The target was a protein designated Repressor.

Target sequence: MDRVKTSARLKQLMSERNLKQVDILRLSEPYQKELNIKMSKSTLSQYVTGKQSPDQNRIYLLSKTLDVNEAWLMGFDVSKKKNP

Starting antibody Fv, numbered sequentially along each chain: VH: EVQLVESGGGLVQPGGSLRLSCAASGFTFSSYNMNWVRQAPGKGLEWVGEIKTKANGYTTHYAESVKGRFTISRDDSKNSLYLQMNSLKTEDTAVYYCARLLVSADSSYGIYKLLDPWGQGTTVTVSS VL: DIVMTQTPLSLSVTPGQPASISCKSSQSSTSPIFLARINWVLQKPGQSPQRLIYEVSKRASGVPDRFSGSGSGTDFTLKISRVEAEDVGVYYCMQSLDDTTFGQGTKLEIK

Here is the predicted structure of the unmutated complex.
């Protein structure tokens, strides 16, 4: 049993939350600045299509941006929600 | 004037089926995700589900209480939203509302969601 | 699912007096995506629901400024500074992060 791909988890969130890639990019901008972690439009597109897997920094950035558990976003069978 | 009008409600026996319709006018129906929300007699509002636009593959999402029994569909050429209800239970007795989902980046926090407008509702009674 | 819990479930208010309705979410978050999805809906007697407050604190078009919303984390509040007769109805908080869930509703009556 292997983990679900991060691209599938991103697509799931985009569908559930009615988000386009441009929305995720815009939501991430304050976190990119705060955390000093960059993510371009083209890089995000590669994550969503599955052409590239995010590294640790981009997983952290995306988990903060989308308010989800990092391990879940990485594709592990854990709760999507962060603990309260 | 943006308007949603539900129809197709009625009396049906448990285990039966019923199909609800929602006619949209006054806006570009095909550009918006659409929702069903219900309200049992004397109770609060309960979300039933959502259907996305063609651009998002007409993807559907459902509340756990209706998964496997209810199907949401749309016909953009007729500006119409549908709810097919199968294997009806007495607890499905409710007024059923359709609602348009506004999703906008014109937002203080990011991308907001807002159900607006709501239709007038159509009543479904599931009784022996 | 994120559970939204309202208190009180019923409120009887003299016209001109303030009213306050509390809504507590089972998920604590200060994230913008969550806060963007916290709304209040009003259902007047015999009517379908209508928008009231979105994004925690923004009034929908046509909503009088006596209505205000606030909150973050788990605690969200709707306040009416001076209740009027047309404010009667049932007030629902709601969240729409992933799916949509509503609070139980707070029935506001004039006394």
């Amino acid at each position: 049993m292997d983990r679900v791909k991060t691209s599938a988890r991103l697509k799931q969130l985009m569908s559930e939350r009615n988000l386009k890639q441009v929305d995720i990019l815009r939501l991430s901008e304050p976190y990119q600045k705060e955390l000093n972690i960059k993510m371009s439009k083209s890089t995000l597109s590669q994550y969503v299509t599955g052409k590239q897997s995010p590294d640790q920094n981009r997983i952290y950035l995306l988990s903060k941006t989308l308010d989800v558990n990092e391990a879940w976003l990485m594709g592990f069978d854990v709760s999507k929600k962060k603990n309260p | 004037e943006v308007q949603l009008v539900e129809s197709g409600g009625g009396l049906v026996q448990p285990g039966g089926s019923l199909r609800l319709s929602c006619a949209a006018s006054g806006f570009t129906f095909s550009s918006y995700n659409m929702n069903w929300v219900r309200q049992a007699p004397g109770k609060g509002l309960e979300w039933v589900g959502e259907i996305k636009t063609k651009a998002n593959g007409y993807t559907t999402h459902y509340a756990e209480s209706v998964k496997g029994r209810f199907t949401i569909s749309r016909d953009d050429s007729k500006n119409s939203l549908y709810l097919q209800m199968n294997s009806l239970k007495t607890e499905d007795t409710a007024v059923y509302y359709c609602a348009r989902l506004l999703v906008s980046a014109d937002s203080s926090y990011g991308i907001y969601k807002l159900l607006d407008p709501w239709g007038q509702g159509t009543t479904v009674t599931v009784s022996s | 699912d994120i559970v939204m819990t309202q208190t009180p479930l019923s409120l009887s208010v003299t016209p001109g007096q303030p009213a306050s309705i509390s809504c507590k979410s089972s998920q604590s978050s200060t994230s913008p995506i969550f806060l963007a999805r916290i709304n209040w809906v009003l259902q007047k007697p015999g009517q379908s629901p209508q928008r009231l407050i979105y994004e925690v604190s923004k009034r929908a078009s046509g909503v009088p400024d006596r209505f205000s919303g606030s909150g973050s984390g788990t605690d969200f509040t709707l306040k009416i500074s001076r209740v009027e007769a047309e404010d009667v109805g049932v007030y629902y908080c709601m969240q729409s992060l992933d799916d949509t869930t509503f609070g139980q509703g707070t029935k506001l009556e004039i006394k």

All structures and outcomes here were computed predictions, and none was measured in a lab.

## Variant 1: VH I111S + VL P32L

In the starting design, the first baseline, VH I111 in CDR-H3 rested against target L19 and D23, while VL P32 in CDR-L1 only grazed target Y31. Predicted affinity improved with this pair, and both edits entered the baseline.

VL L32 settled against target P30 and Y31 and hydrogen-bonded to Y31 through its backbone. VH S111 kept only faint contacts, and VL S29 lost its hydrogen bond to target D67. Leucine offers a larger nonpolar surface than proline and frees the backbone, so it was the likelier source of the gain, though the edits were not separated.

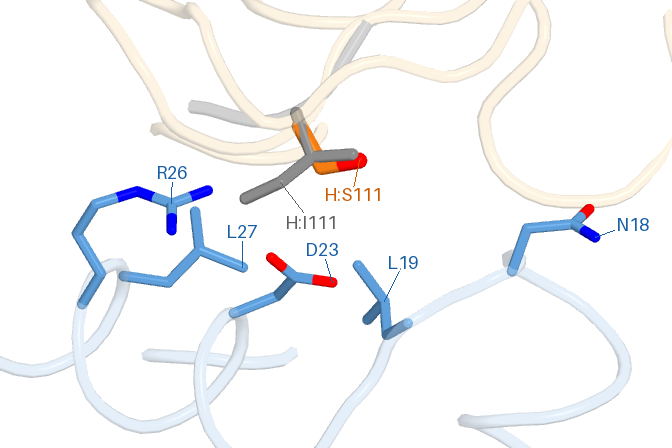
VH I111S near target N18, L19, D23, R26 and L27, with the old side chain in gray, the new one in orange and the target in blue. Dashes in these pictures mark polar contacts in a single prediction; the text counts only contacts that most of the models share.

## Variant 2: VH G110T + VH K113G

In CDR-H3, the backbone of VH G110 hydrogen-bonded to target R26, while VH K113 bonded to the backbone of target E16 and lay against R17. Modelled binding worsened, so the baseline stood.

Both bonds disappeared, the pose shifted, and VL D98 lost its salt bridge to target K80. New contacts from VL S29 and VL I33 did not compensate. Threonine may have restricted the loop, and glycine could not replace lysine's reach, so either edit could have been responsible.

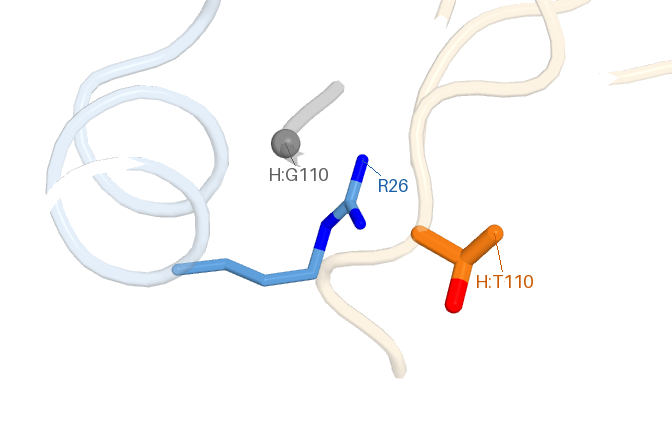
VH G110T beside target R26, with the old binder laid onto the new pose.

## Variant 3: VL S31G

VL S31 in CDR-L1 sat against target D67 and hydrogen-bonded to it. The glycine variant was predicted to be a weaker binder than the baseline and was dropped.

VL G31 only brushed target Y31 and D67, and VH K52 eased away from target S15. A serine hydroxyl is a good donor for a carboxylate, and losing it was the simplest explanation.

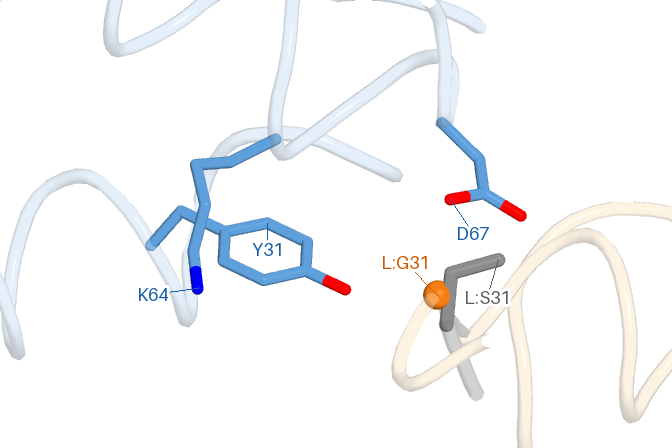
VL S31G with target Y31, K64 and D67.

## Variant 4: VH A55S + VL I33L

VH A55 in CDR-H2 had no lasting target contact, whereas VL I33 in CDR-L1 leaned on target L27. Computed affinity fell, and neither edit was kept.

VH S55 stayed out of contact, and VL L33 only skimmed target R17, L19 and L27. Leucine is about as hydrophobic as isoleucine but branches farther from the backbone, so a poorer fit was plausible, although the VH edit could not be excluded.

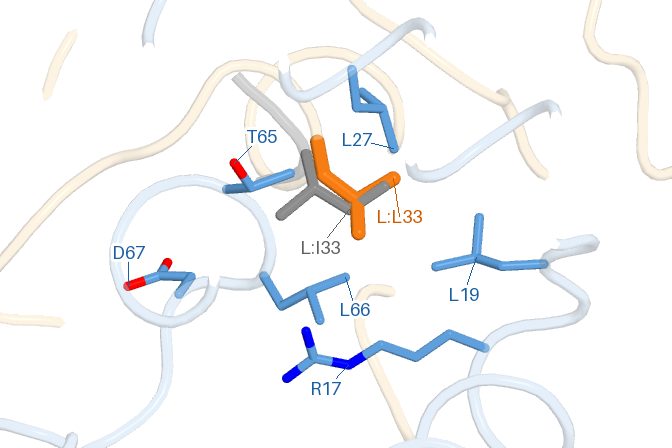
VL I33L among target R17, L19, L27, T65, L66 and D67.

## Variant 5: VH S107D + VL T30S

Neither VH S107 in CDR-H3 nor VL T30 in CDR-L1 touched the target consistently. With both replaced, predicted binding improved, and this became the baseline.

The new residues made no stable contact either. VL S29 regained its hydrogen bond to target D67, but VH N33 lost one to target N18, and VH K52 and VH K113 lost packing against target S15 and R17, respectively. These contacts did not explain the gain; loop shape or longer-range electrostatics may have contributed.

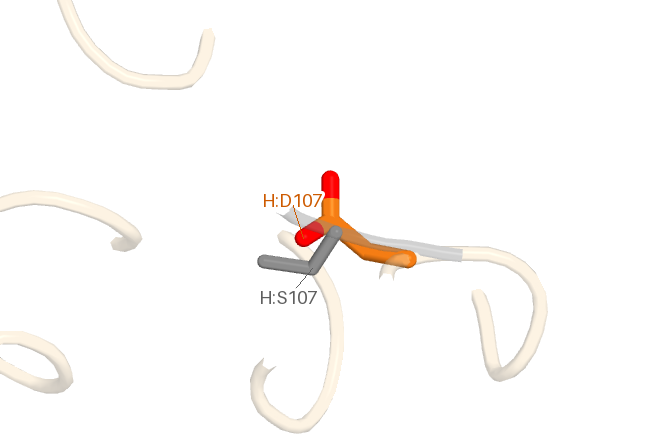
VH S107D, with no target residue close enough to draw.

## Variant 6: VH Y109R

VH Y109 in CDR-H3 lay across target L27 and P30. The arginine variant was modelled as the stronger binder and replaced the baseline.

VH R109 made only glancing contact with target R26, while VL D98 gained packing against target R17. Trading aromatic packing for a positive charge near another arginine is not an obvious advantage, so the benefit was probably indirect.

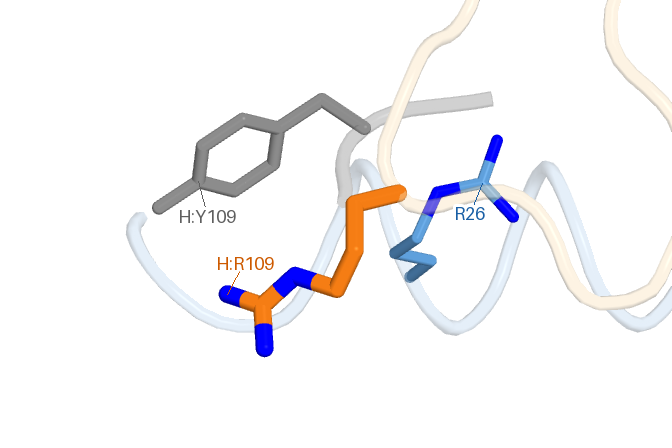
VH Y109R near target R26, with the old binder superposed on the new pose.

## Variant 7: VH S108Y + VL L32D

VH S108 in CDR-H3 had no regular partner, while VL L32 covered target P30 and Y31 and made a backbone hydrogen bond to Y31. Predicted affinity was severely compromised, and the baseline stayed.

The Fv could no longer be placed reliably, so new contacts could not be read. Aspartate would be costly to desolvate against proline and an aromatic ring, though the bulky VH tyrosine may also have interfered.

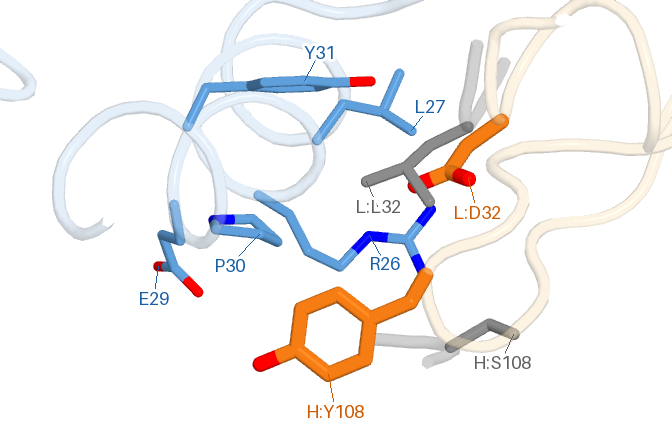
VL L32D + VH S108Y with target R26, L27, E29, P30 and Y31.

## Variant 8: VH R109Y + VL L32P

These edits restored two starting residues, replacing VH R109 at the edge of target R26 and VL L32 on target P30 and Y31. Computed binding worsened greatly, and both reversions were discarded.

VL P32 still met target Y31 but lost the backbone bond and the P30 contact. VH Y109 only grazed target L27, and VL D98 lost its packing on target R17. This fitted the earlier gains at these positions without showing which reversion cost more.

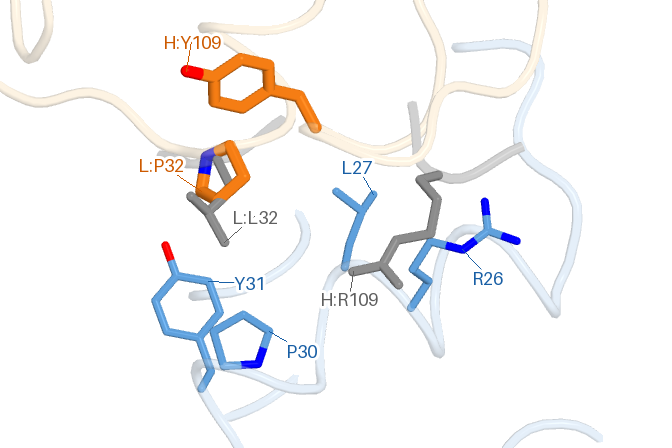
VL L32P + VH R109Y with target R26, L27, P30 and Y31.

## Variant 9: VL R37Y

VL R37 in CDR-L1 hydrogen-bonded to the backbone of target R17. The tyrosine variant was predicted to be a far weaker binder and was not kept.

VL Y37 preserved that bond and even added packing against target R17. However, the hydrogen bonds from VH K52 to the target S15 backbone and from VL S31 to target D67 disappeared. Accommodating the ring may have disturbed those anchors, or the positive charge itself may have mattered.

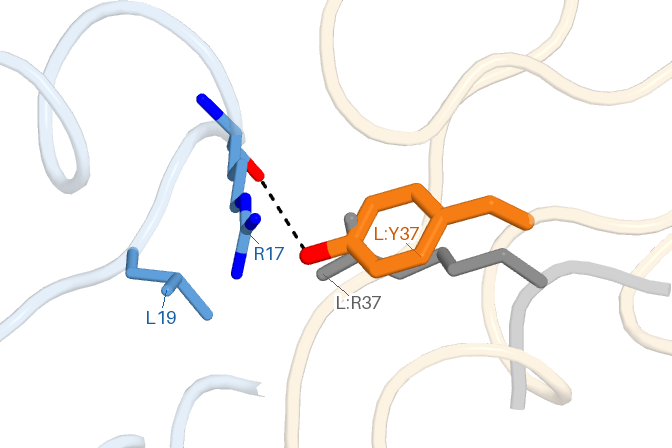
VL R37Y beside target R17 and L19.

## Variant 10: VH K113G + VL L32P

VH K113 bonded to the backbone of target E16, and VL L32 engaged target P30 and Y31. Modelled affinity dropped sharply, leaving the baseline unchanged.

VH G113 lost contact and the pose moved, putting VL P32 against target L27, Y31 and T65 without the backbone bond. VL E55 gained a salt bridge to target R26, but VL K58 brought a like charge near it, and VL S31 lost its bond to target D67. The new contacts were apparently poor substitutes for the old ones.

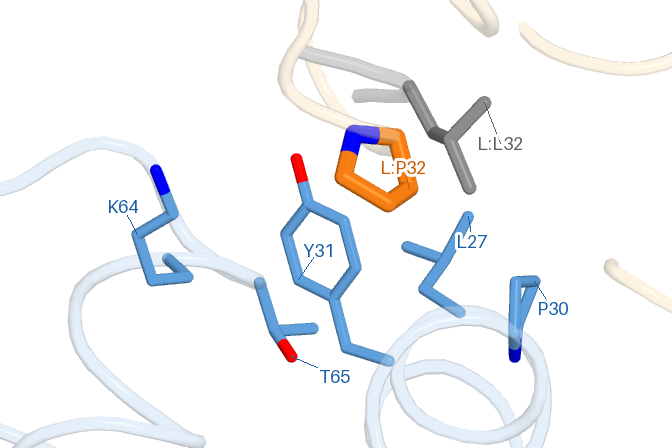
VL L32P with target L27, P30, Y31, K64 and T65.

## Variant 11: VL F34H + VL R37E

In CDR-L1, VL F34 lightly touched target D67, and VL R37 bonded to the target R17 backbone. Predicted binding became much worse, and the pair was rejected.

No dependable binding pose emerged. Glutamate cannot normally donate a hydrogen bond to a backbone carbonyl as arginine can, which made the charge reversal a reasonable suspect, but the histidine's share remained unknown.

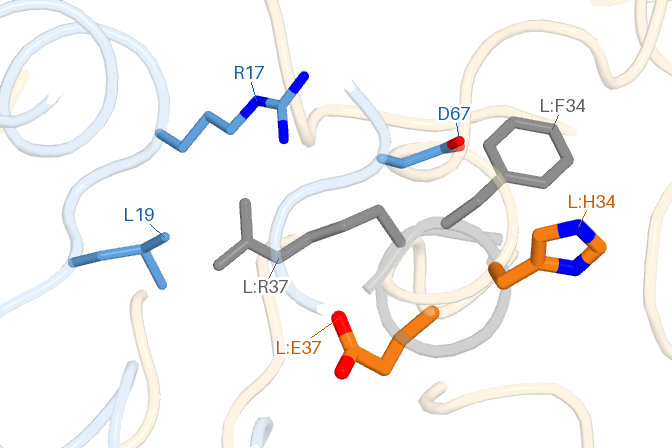
VL R37E + VL F34H near target R17, L19 and D67, with the variant laid onto the baseline's pose.

## Variant 12: VH V103N + VL L97Q

VH V103 in CDR-H3 rested on target N18, and VL L97 in CDR-L3 on target R17. This variant was computed to be much the weaker binder, so the baseline held.

VH N103 scarcely reached target N18, and VL D98 lost packing against target R17. Yet VL Q97 kept its contact and added a hydrogen bond to target D67, while VH N33 regained one to target N18. Those bonds may not have repaid the lost nonpolar packing and the cost of desolvating amides.

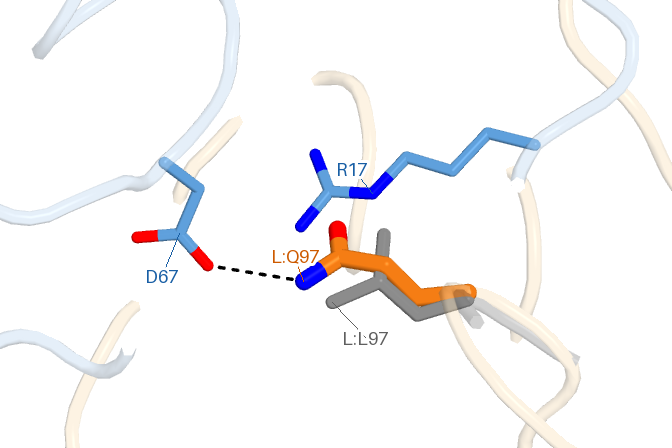
VL L97Q with target R17 and D67.

## Variant 13: VL S31G + VL L32P

VL S31 bonded to target D67, and its neighbor VL L32 held target P30 and Y31. Expected affinity fell steeply, and neither edit was carried forward.

The complex was too uncertain to assign contacts. Removing the hydroxyl and the leucine together probably deprived CDR-L1 of adjacent anchors, and a glycine-proline pair could also have reshaped the loop.

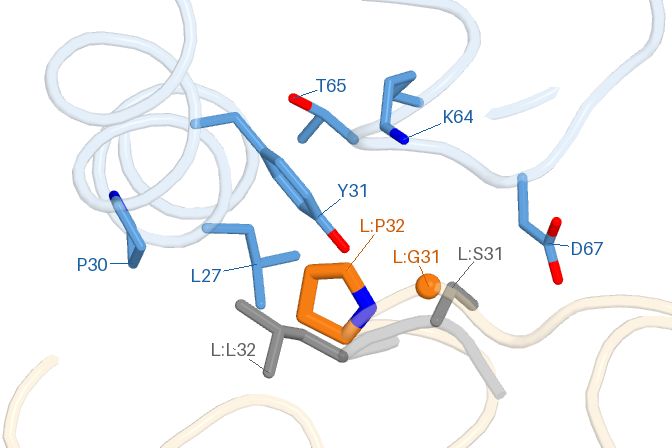
VL L32P + VL S31G with target L27, P30, Y31, K64, T65 and D67.

## Variant 14: VH D107S + VL S31G

VH D107 had no persistent target contact, while VL S31 supplied its hydrogen bond to target D67. Modelled binding worsened markedly, and the baseline was retained.

VL G31 bonded to target D67 through its backbone but lost serine's packing. VH S107 brushed target R26, and VL S28 met target P84. The loss was larger than for VL S31G alone, hinting that VH D107 helped indirectly, although the baselines differed.

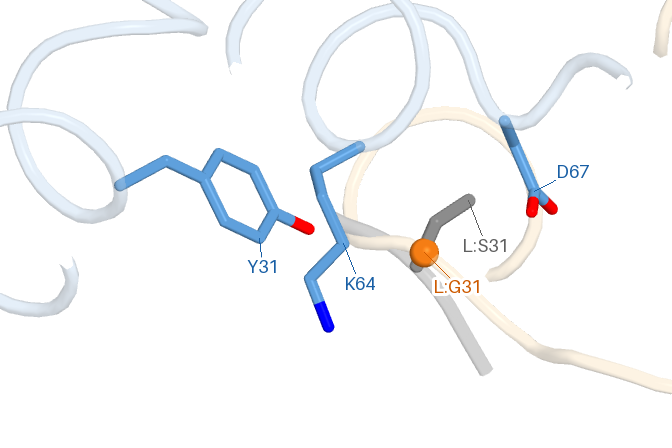
VL S31G near target Y31, K64 and D67.

## Variant 15: VL S31R + VL L97A

VL S31 fitted against target D67, and VL L97 lay along target R17. The variant was predicted to bind far more weakly than the baseline and was set aside.

Its position on the target was unresolved. Arginine can pair with aspartate, but may have been too long for a site that suited serine. Alanine also removed most of the side chain that had supported target R17.

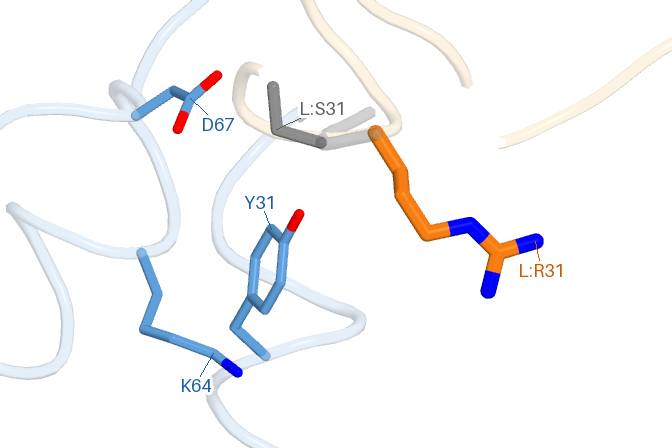
VL S31R near target Y31, K64 and D67, with the variant superposed on the baseline's pose.

## Variant 16: VL D98Q

VL D98 in CDR-L3 formed salt bridges with target R17 and K80 and pressed against R17, close to the like charge of target E16. Predicted affinity was greatly reduced, and the edit was dropped.

VL Q98 made only a hydrogen bond to target R17. The salt bridges were apparently worth much more than any relief from repulsion by target E16.

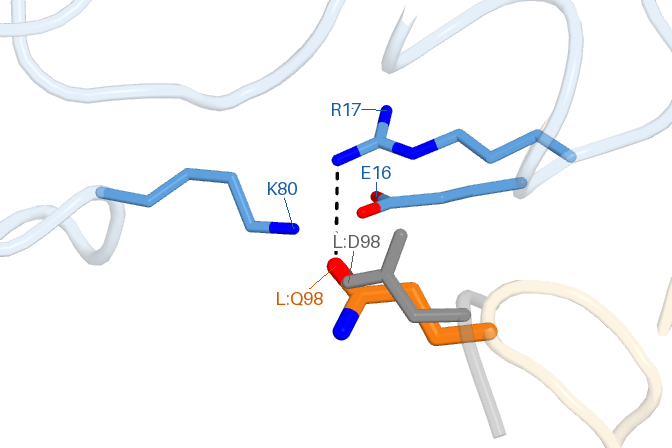
VL D98Q with target E16, R17 and K80.

## The final design and what the predictions favored

The best design was variant 6, carrying VH S107D + VH Y109R + VH I111S + VL T30S + VL P32L. Its predicted binding was far better than the start's, and its interface was modelled with confidence.

Final sequence: VH: EVQLVESGGGLVQPGGSLRLSCAASGFTFSSYNMNWVRQAPGKGLEWVGEIKTKANGYTTHYAESVKGRFTISRDDSKNSLYLQMNSLKTEDTAVYYCARLLVSADDSRGSYKLLDPWGQGTTVTVSS VL: DIVMTQTPLSLSVTPGQPASISCKSSQSSSSLIFLARINWVLQKPGQSPQRLIYEVSKRASGVPDRFSGSGSGTDFTLKISRVEAEDVGVYYCMQSLDDTTFGQGTKLEIK

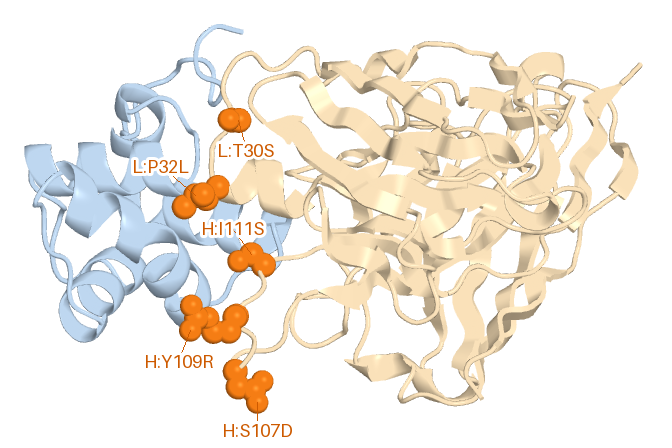
The final complex, with the target in pale blue, the binder in pale orange and side chains that differ from the start as orange spheres.

The predictions favored an interface carried largely by VL. Single edits gave the clearest evidence: an acid at VL 98 for target R17 and K80, a small hydroxyl at VL 31 for target D67, and arginine at VL 37 for the target R17 backbone. Arginine was also preferred to tyrosine at VH 109, for reasons the contacts left unclear.

Paired edits suggested, less firmly, leucine at VL 32 for target P30 and Y31, isoleucine at VL 33 for target L27, and lysine at VH 113 for the target E16 backbone. They also supported nonpolar side chains at VL 97 and VH 103, against target R17 and N18, respectively.

The predictions disfavored cutting anchors back to glycine, placing proline or aspartate at VL 32, and removing the charge at VL 37 or VL 98. They generally favored preserving these interactions over adding new contacts at their expense.